Fitting a nanobody to an LprI-like domain

The surface this nanobody covers is built from helices, and it mixes hydrophobic leucine and tyrosine side chains with polar and charged ones. It belongs to our target, a lysozyme inhibitor LprI-like N-terminal domain-containing protein from Burkholderiales.

Target sequence: MSAASSAHALDCANAVSTVDMNDCAAQEQQQVEKQLNEVYRRVLAATPAKVGGAKPAKPKDSLVAAQRLWVKFREADCKAVLDLWSEGSIRNLQYLGCMRDHAQLRIKQLEAFKTQP

Starting nanobody: QVQLVESGGGLVQAGGSLRLSCAASRYTDDDSIMAWFRRAPGKEREFVAAISGLIDVPYYADSVKGRFTISRDHAKNTVSLQMNSLRPEDTAVYYCAIKEGTSVSEDDEDYDYWGQGTRVTVSA

Predicted complex (target, then binder):
């Protein structure tokens, strides 16, 4: 890439200020979050509402419940990371990294949940 | 009960600027997400910007990045949207919203409290 391609207002390849580094991490986390929401929506839509006979299992309801708990778990887990770094200049980077890493893992888990070829 | 009151809307020429403000009363969770959405005539409500109270880091829709700036005043429990380089496409009713929790969402169905909106009109 030529140096000219990095002339955007926010240059994440060369971000050194705390504000720029946080903005870049937030943009990356926002992109992963969009991907997670797209995957969740697709997997949920492909999940049957009922499986079985007279007392059917309800896998769609189970997935919704699991996702709601996962959201709360990620919020708590990444709050613990933020609190651990509360006096550090990189606290927001640690938090945003935690949020992104959880989302990336959840995407893989949701894709594995989809069982139809 | 939670009340969100937007202000600062009006009529402005393309290329101009406006600053929207939203005051929240009876809502005390400083860590929550405060956001702006907009609805253009005949269209669905769409995400504009959000700010996490937990880390005070802003998030923007692609269509407004570089032109709009969201900020939050924790002491006054307000969120502001500075809108620069306005285009006729920015014409809409702008809504302030609060989402419980700390995860930003662009989906308006995830937001718990809403203001009544303030009209922004950008003339050619």
């Amino acid at each position: 890439m030529s140096a000219a391609s990095s002339a955007h207002a926010l240059d994440c390849a060369n971000a050194v200020s705390t504000v720029d580094m946080n903005d870049c991490a937030a943009q990356e986390q926002q992109q992963v979050e969009k991907q997670l929401n797209e995957v969740y929506r697709r997997v949920l839509a492909a999940t049957p509402a009922k499986v079985g006979g007279a007392k059917p299992a309800k896998p769609k309801d189970s997935l919704v419940a699991a996702q709601r708990l996962w959201v709360k778990f990620r919020e708590a887990d990444c709050k613990a990371v933020l609190d651990l770094w509360s006096e550090g200049s990189i606290r927001n980077l640690q938090y945003l990294g935690c949020m992104r890493d959880h989302a990336q893992l959840r995407i893989k888990q949701l894709e594995a949940f989809k069982t139809q070829p | 009960q939670v009340q969100l009151v937007e202000s600062g809307g009006g009529l402005v020429q393309a290329g101009g600027s406006l600053r929207l403000s939203c005051a929240a009363s009876r809502y005390t969770d400083d860590d929550s997400i405060m956001a702006w959405f907009r609805r253009a005539p005949g269209k669905e409500r769409e995400f504009v910007a959000a700010i996490s109270g937990l880390i005070d880091v802003p998030y923007y829709a692609d269509s407004v990045k570089g032109r709009f700036t969201i900020s939050r005043d924790h002491a006054k429990n307000t969120v502001s949207l500075q809108m620069n380089s306005l285009r006729p496409e920015d014409t809409a009713v702008y809504y302030c919203a609060i989402k419980e929790g700390t995860s930003v969402s662009e989906d308006d169905e995830d937001y718990d409290y809403w203001g009544q909106g303030t009209r922004v009109t950008v003339s050619a």

Every structure and outcome here is a computed prediction, and none was measured. Numbering runs sequentially along each chain, without an antibody scheme. The binder meets the target mainly through its CDR2 and CDR3 loops. Each trial mutates the best design so far, called the baseline, and is judged against it.

Q: Evaluate Ile55His with Lys99Tyr: is the predicted binder better, worse or equivalent?

A: Far worse. In CDR2, Ile55 rests against the target's Leu82, Asn92, Tyr95 and Leu96, with a backbone hydrogen bond to Asn92. In CDR3, Lys99 only grazes target Glu75. Polar histidine may suit that largely hydrophobic patch poorly, but the variant cannot be placed reliably, and either mutation could be responsible.

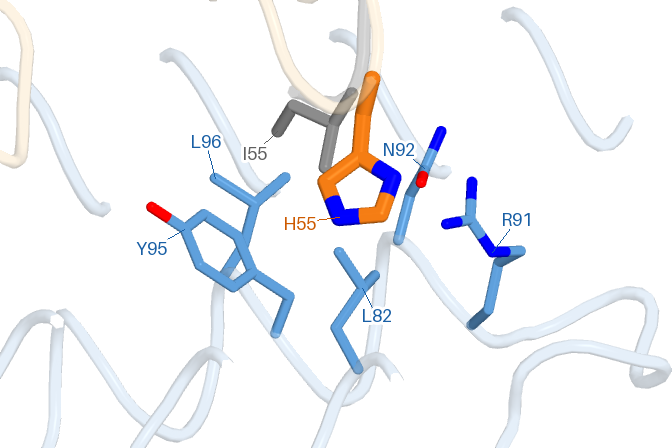
Ile55His, with the variant overlaid on the baseline's pose, shows the old side chain in gray, the new in orange, and target Leu82, Asn92, Tyr95 and Leu96 in blue. The close-ups each come from a single predicted structure, whose polar contacts are dashed; only those that persist from model to model count as bonds in the text.

Q: If the binder carried Tyr59Phe and Lys99Phe, would its predicted binding get stronger?

A: No, it is predicted to weaken greatly. Tyr59 in CDR2 lies against target Ala26 and Gln30. Phenylalanine keeps that ring without its hydroxyl, while at position 99 it removes a positive charge near target Glu75. With no dependable placement for the variant, we cannot say which loss matters.

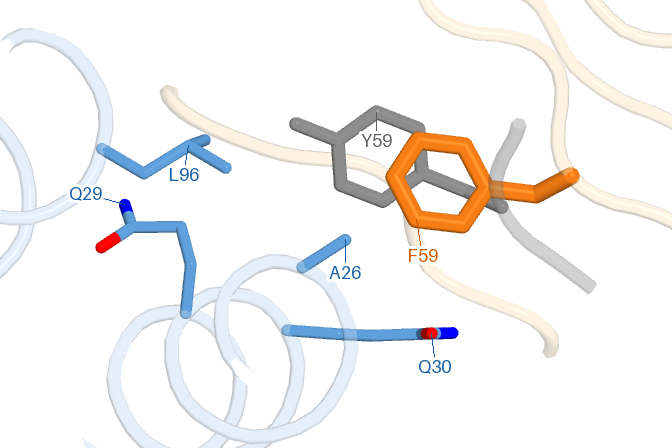
Tyr59Phe is shown with target Ala26, Gln29, Gln30 and Leu96.

Q: Does Ile55Glu leave modelled binding increased, decreased or unchanged?

A: Sharply decreased, and the binder no longer settles into a clear position. Here a single mutation is responsible. The likely reason is that burying a carboxylate against target Leu82, Tyr95 and Leu96 costs it its water and sacrifices isoleucine's hydrophobic packing.

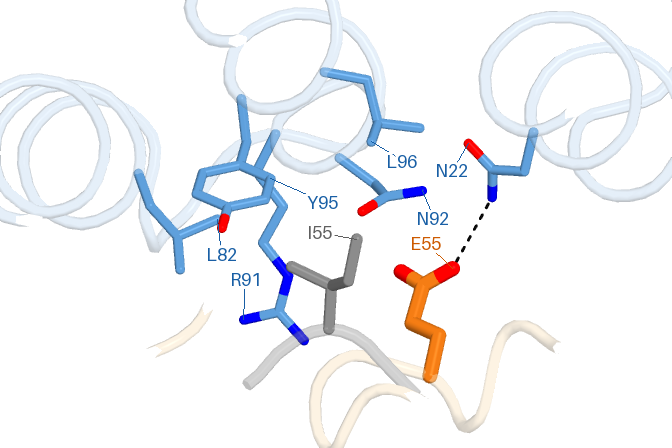
Ile55Glu is shown with target residues including Leu82, Asn92, Tyr95 and Leu96.

Q: Would Gly101Asn with Glu106Leu disrupt binding?

A: Yes, severe disruption is predicted. Both sit in CDR3, where Gly101 just brushes target Glu75, and Glu106 hydrogen-bonds to target Gln30 and forms a salt bridge with Lys34. A leucine side chain can make neither bond. That is a plausible cost, though losing glycine's flexibility could also hurt, and the new contacts are uncertain.

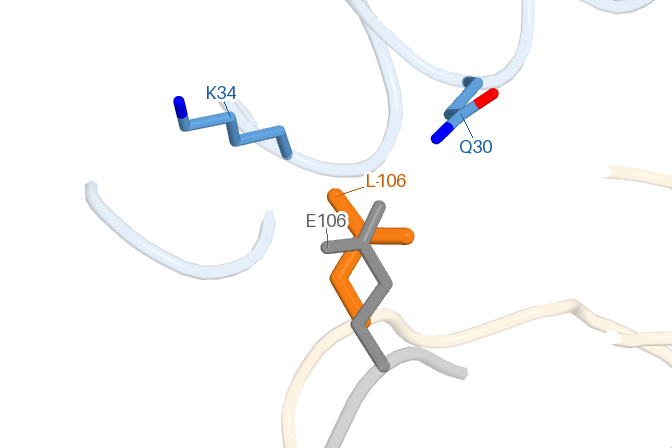
Glu106Leu appears with target Gln30 and Lys34.

Q: What are Ile55Leu and Thr102His together likely to do to binding?

A: They are expected to diminish it greatly. Leucine keeps position 55 hydrophobic but moves its branch point. Thr102 in CDR3 makes backbone hydrogen bonds with target Glu75 and Tyr95, and a histidine ring might disturb that close approach. No trustworthy arrangement emerges to check either idea.

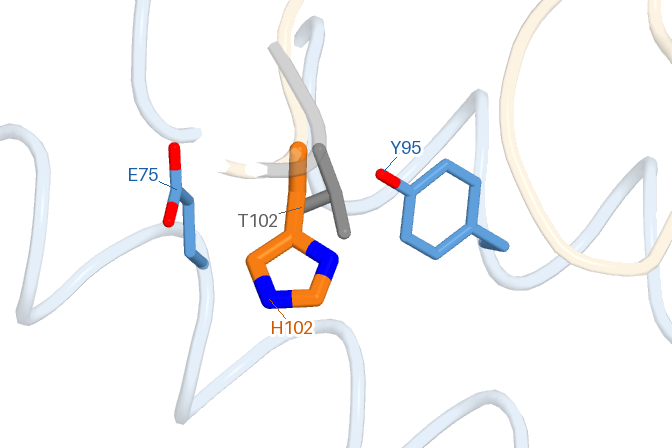
Thr102His, overlaid on the baseline's pose, appears with target Glu75 and Tyr95.

Q: Evaluate Lys99Tyr with Glu106Asp: better binder, worse binder or equivalent?

A: A far worse binder in the prediction, with its position on the target unresolved. Tyrosine removes the charge near target Glu75. Aspartate keeps the charge at position 106 but has less reach toward target Gln30 and Lys34. This trial cannot separate those effects.

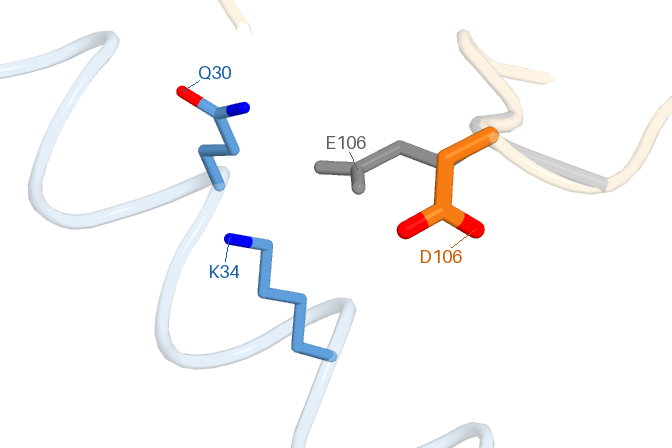
Glu106Asp, overlaid on the baseline's pose, appears with target Gln30 and Lys34.

Q: If the binder carried Leu54Trp and Gly101Lys, would binding get stronger?

A: No, it is predicted to weaken. Leu54 in CDR2 nestles against target Lys79, Leu82 and Tyr95. Tryptophan may be too bulky there, or lysine may fit poorly where glycine was; the modelled complex is too uncertain to tell. The starting design remains the baseline.

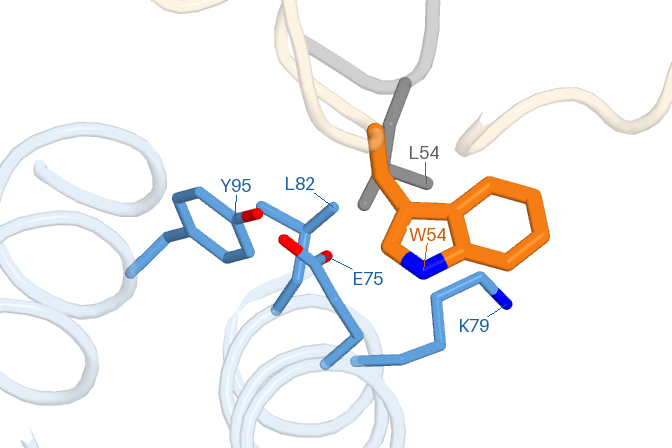
Leu54Trp is drawn with target Glu75, Lys79, Leu82 and Tyr95.

Q: How would you classify binding after Ile33Leu with Val104Tyr: increased, decreased or unchanged?

A: Increased, as computed. Val104 in CDR3 hardly reaches target Glu33, whereas tyrosine lies against Gln30 and Glu33 and hydrogen-bonds to Gln30. A large ring with a polar tip seems well suited to this polar surface. The binder's Ser103 also gains a backbone hydrogen bond to target Glu75. Binder position 33, in CDR1, makes no lasting contact before or after, though it could help indirectly. Both mutations enter the baseline.

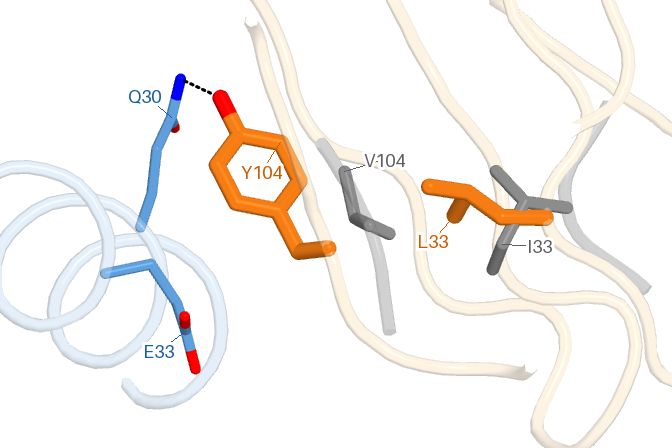
Val104Tyr and Ile33Leu are shown with target Gln30 and Glu33.

Q: Would Ser103Thr with Asp107Tyr disrupt binding?

A: No, the pair enhances predicted binding. In CDR3, Thr103 keeps serine's hydrogen bonds to target Glu75, loses the one to Arg74 and, now carrying a methyl group, touches Met99. Position 107 trades a salt bridge with target Arg41 for packing against Asn37 and Arg41. The binder's Glu106 also loses its salt bridge to target Lys34. Added packing may outweigh these polar losses, but neither mutation can take sole credit. Both are carried forward.

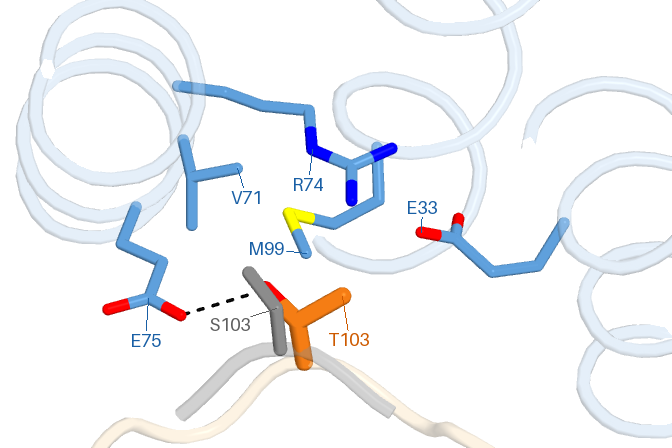
Ser103Thr is shown with target Glu33, Val71, Arg74, Glu75 and Met99.

Q: What are Leu54Tyr and Gly101Lys likely to do to binding?

A: Diminish it greatly, according to the prediction. Tyr54 meets the same target residues as leucine, but Lys101 lands near the target's Lys72, where like charges may repel. The binder's Thr103 gains contact with target Val71 and loses its backbone hydrogen bond to Glu75. This suggests trouble in CDR3 without clearing Tyr54. The baseline stays.

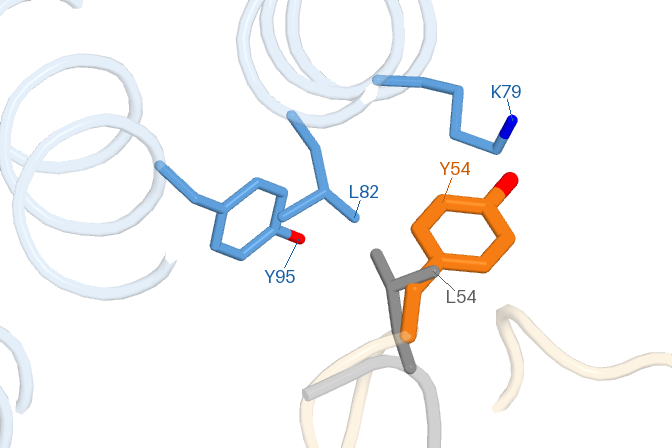
Leu54Tyr appears with target Lys79, Leu82 and Tyr95.

Q: Evaluate Thr102Arg: is the predicted binder better, worse or equivalent?

A: Worse. Arginine keeps the backbone hydrogen bond to target Glu75 but loses threonine's hydrogen bond to Tyr95, which probably contributes to the decline. You might expect a salt bridge with Glu75 in return, yet none appears. Threonine stays.

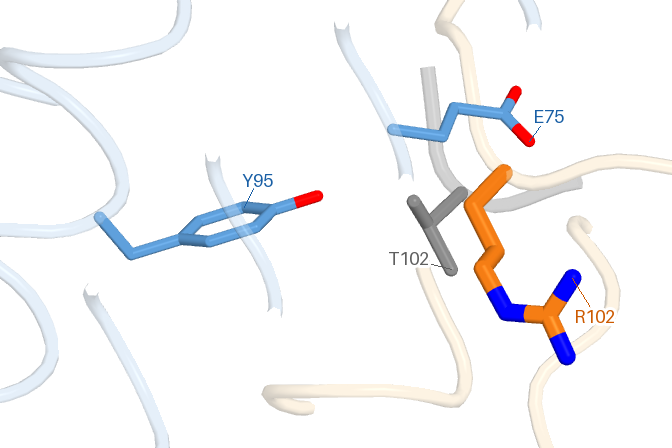
Thr102Arg is drawn with target Glu75 and Tyr95.

Q: If the binder carried Ile55Leu alone, would binding get stronger?

A: No, modelled binding becomes far weaker. Leucine touches target Leu82, Asn92, Tyr95 and Leu96 just as isoleucine does, so the contacts do not explain the result. Perhaps isoleucine's branch, closer to the backbone, shapes the loop or fits the patch better. The baseline keeps Ile55.

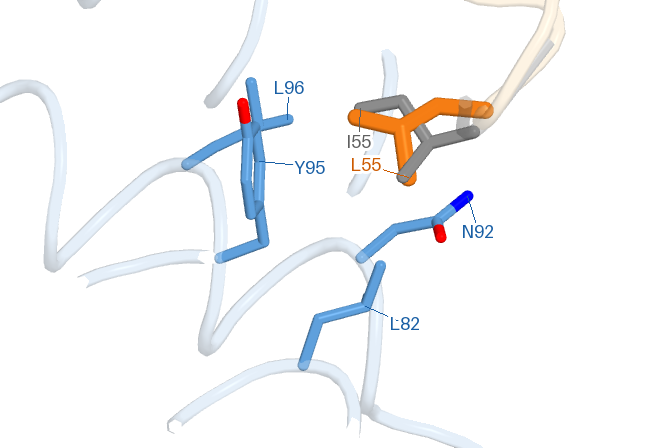
Ile55Leu is shown with target Leu82, Asn92, Tyr95 and Leu96.

Q: With Tyr59Trp and Thr102Lys, is predicted binding increased, decreased or unchanged?

A: Greatly decreased. Trp59 still leans on target Gln30 but exchanges packing against Ala26 for a hydrogen bond to its backbone. Lys102, like arginine, keeps the backbone bond to target Glu75 and loses the bond to Tyr95. That recurring loss is suggestive, although tryptophan's bulk may add a cost. Neither mutation is kept.

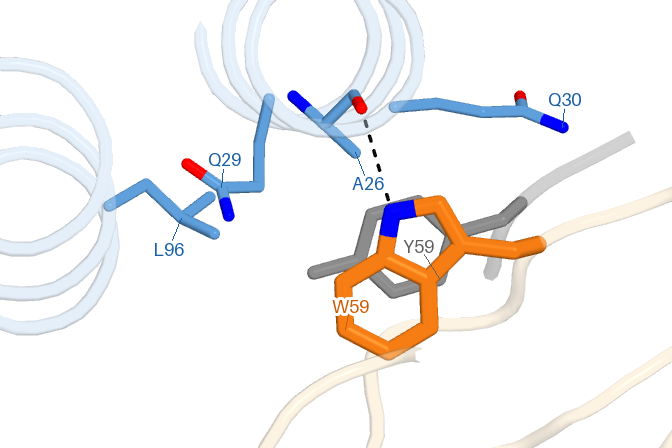
Tyr59Trp appears with target Ala26, Gln29, Gln30 and Leu96.

Q: Would Gly53Leu disrupt binding?

A: No, it is predicted to enhance it. Neither glycine nor leucine at this CDR2 position stays in contact with the target, but the binder's Pro58 now rests against target Asp23. The benefit is presumably indirect, with leucine restricting or supporting the loop's shape. Leu53 joins the baseline.

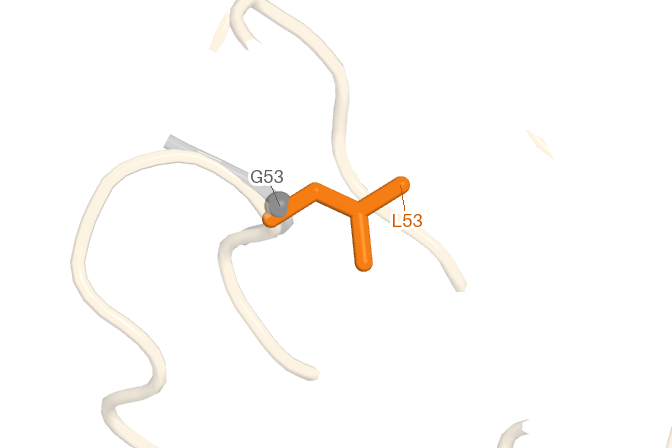
Gly53Leu is shown with no target residue near enough to draw.

Q: What is Glu106Asp alone likely to do to binding?

A: Likely nothing, since predicted binding is about the same. Both side chains only skim target Lys34, so shortening this one seems to cost little. That does not settle the earlier pairing with Lys99Tyr, whose baseline still had the salt bridge to Lys34. Glu106 stays.

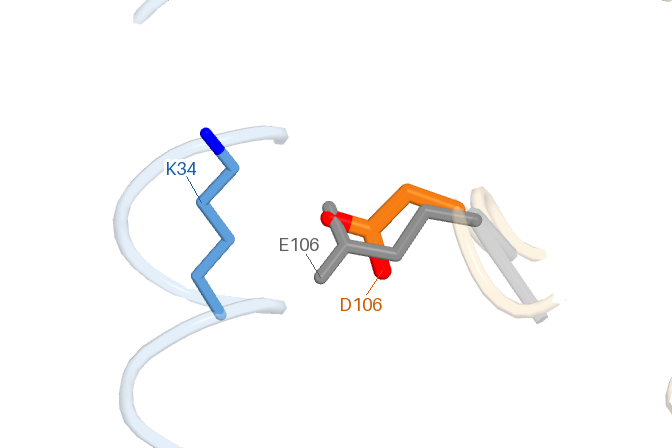
Glu106Asp is drawn with target Lys34.

The best design overall carries Ile33Leu, Gly53Leu, Ser103Thr, Val104Tyr and Asp107Tyr. It is predicted to bind far better than the start, with moderate confidence in its modelled interface.

Final sequence: QVQLVESGGGLVQAGGSLRLSCAASRYTDDDSLMAWFRRAPGKEREFVAAISLLIDVPYYADSVKGRFTISRDHAKNTVSLQMNSLRPEDTAVYYCAIKEGTTYSEYDEDYDYWGQGTRVTVSA

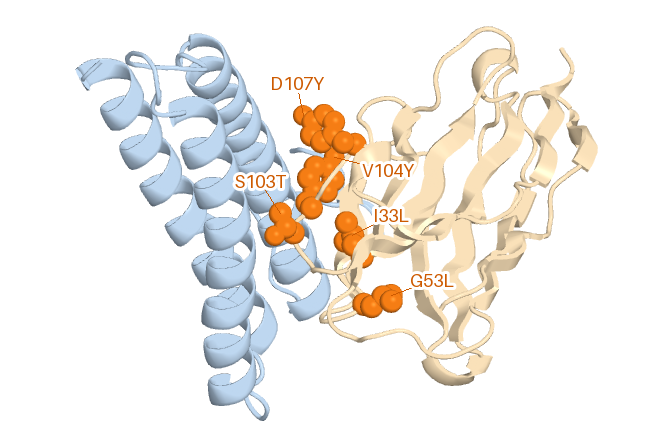
The whole final complex shows the target in pale blue, the binder in pale orange and the side chains that differ from the start as orange spheres.

So what does this target want? In CDR2, the predictions favor aliphatic side chains, Leu54 and Ile55, against the patch around target Leu82 and Tyr95, with isoleucine specifically at position 55. The binder's Val57, Pro58 and Tyr59 extend the packing across target Leu96, Asp23, Ala26 and Gln30, and framework Tyr60 adds a backbone hydrogen bond to Gln30. Leucine is favored over glycine at binder position 53, even without steady contact.

In CDR3, the predictions favor small hydroxyl-bearing residues at 102 and 103, bonding to target Arg74, Glu75 and Tyr95. They also favor designs with Tyr104 against target Gln30 and Glu33, and Tyr107 against target Asn37 and Arg41, although each tyrosine arrives with a partner mutation. In that setting, either acidic residue serves at binder position 106.

The predictions argue against glutamate or even leucine at binder position 55, and against a long basic side chain at 102. Aromatics at 54 or 99 and replacements for Tyr59 or Gly101 also call for caution, though the evidence against them comes only from paired mutations.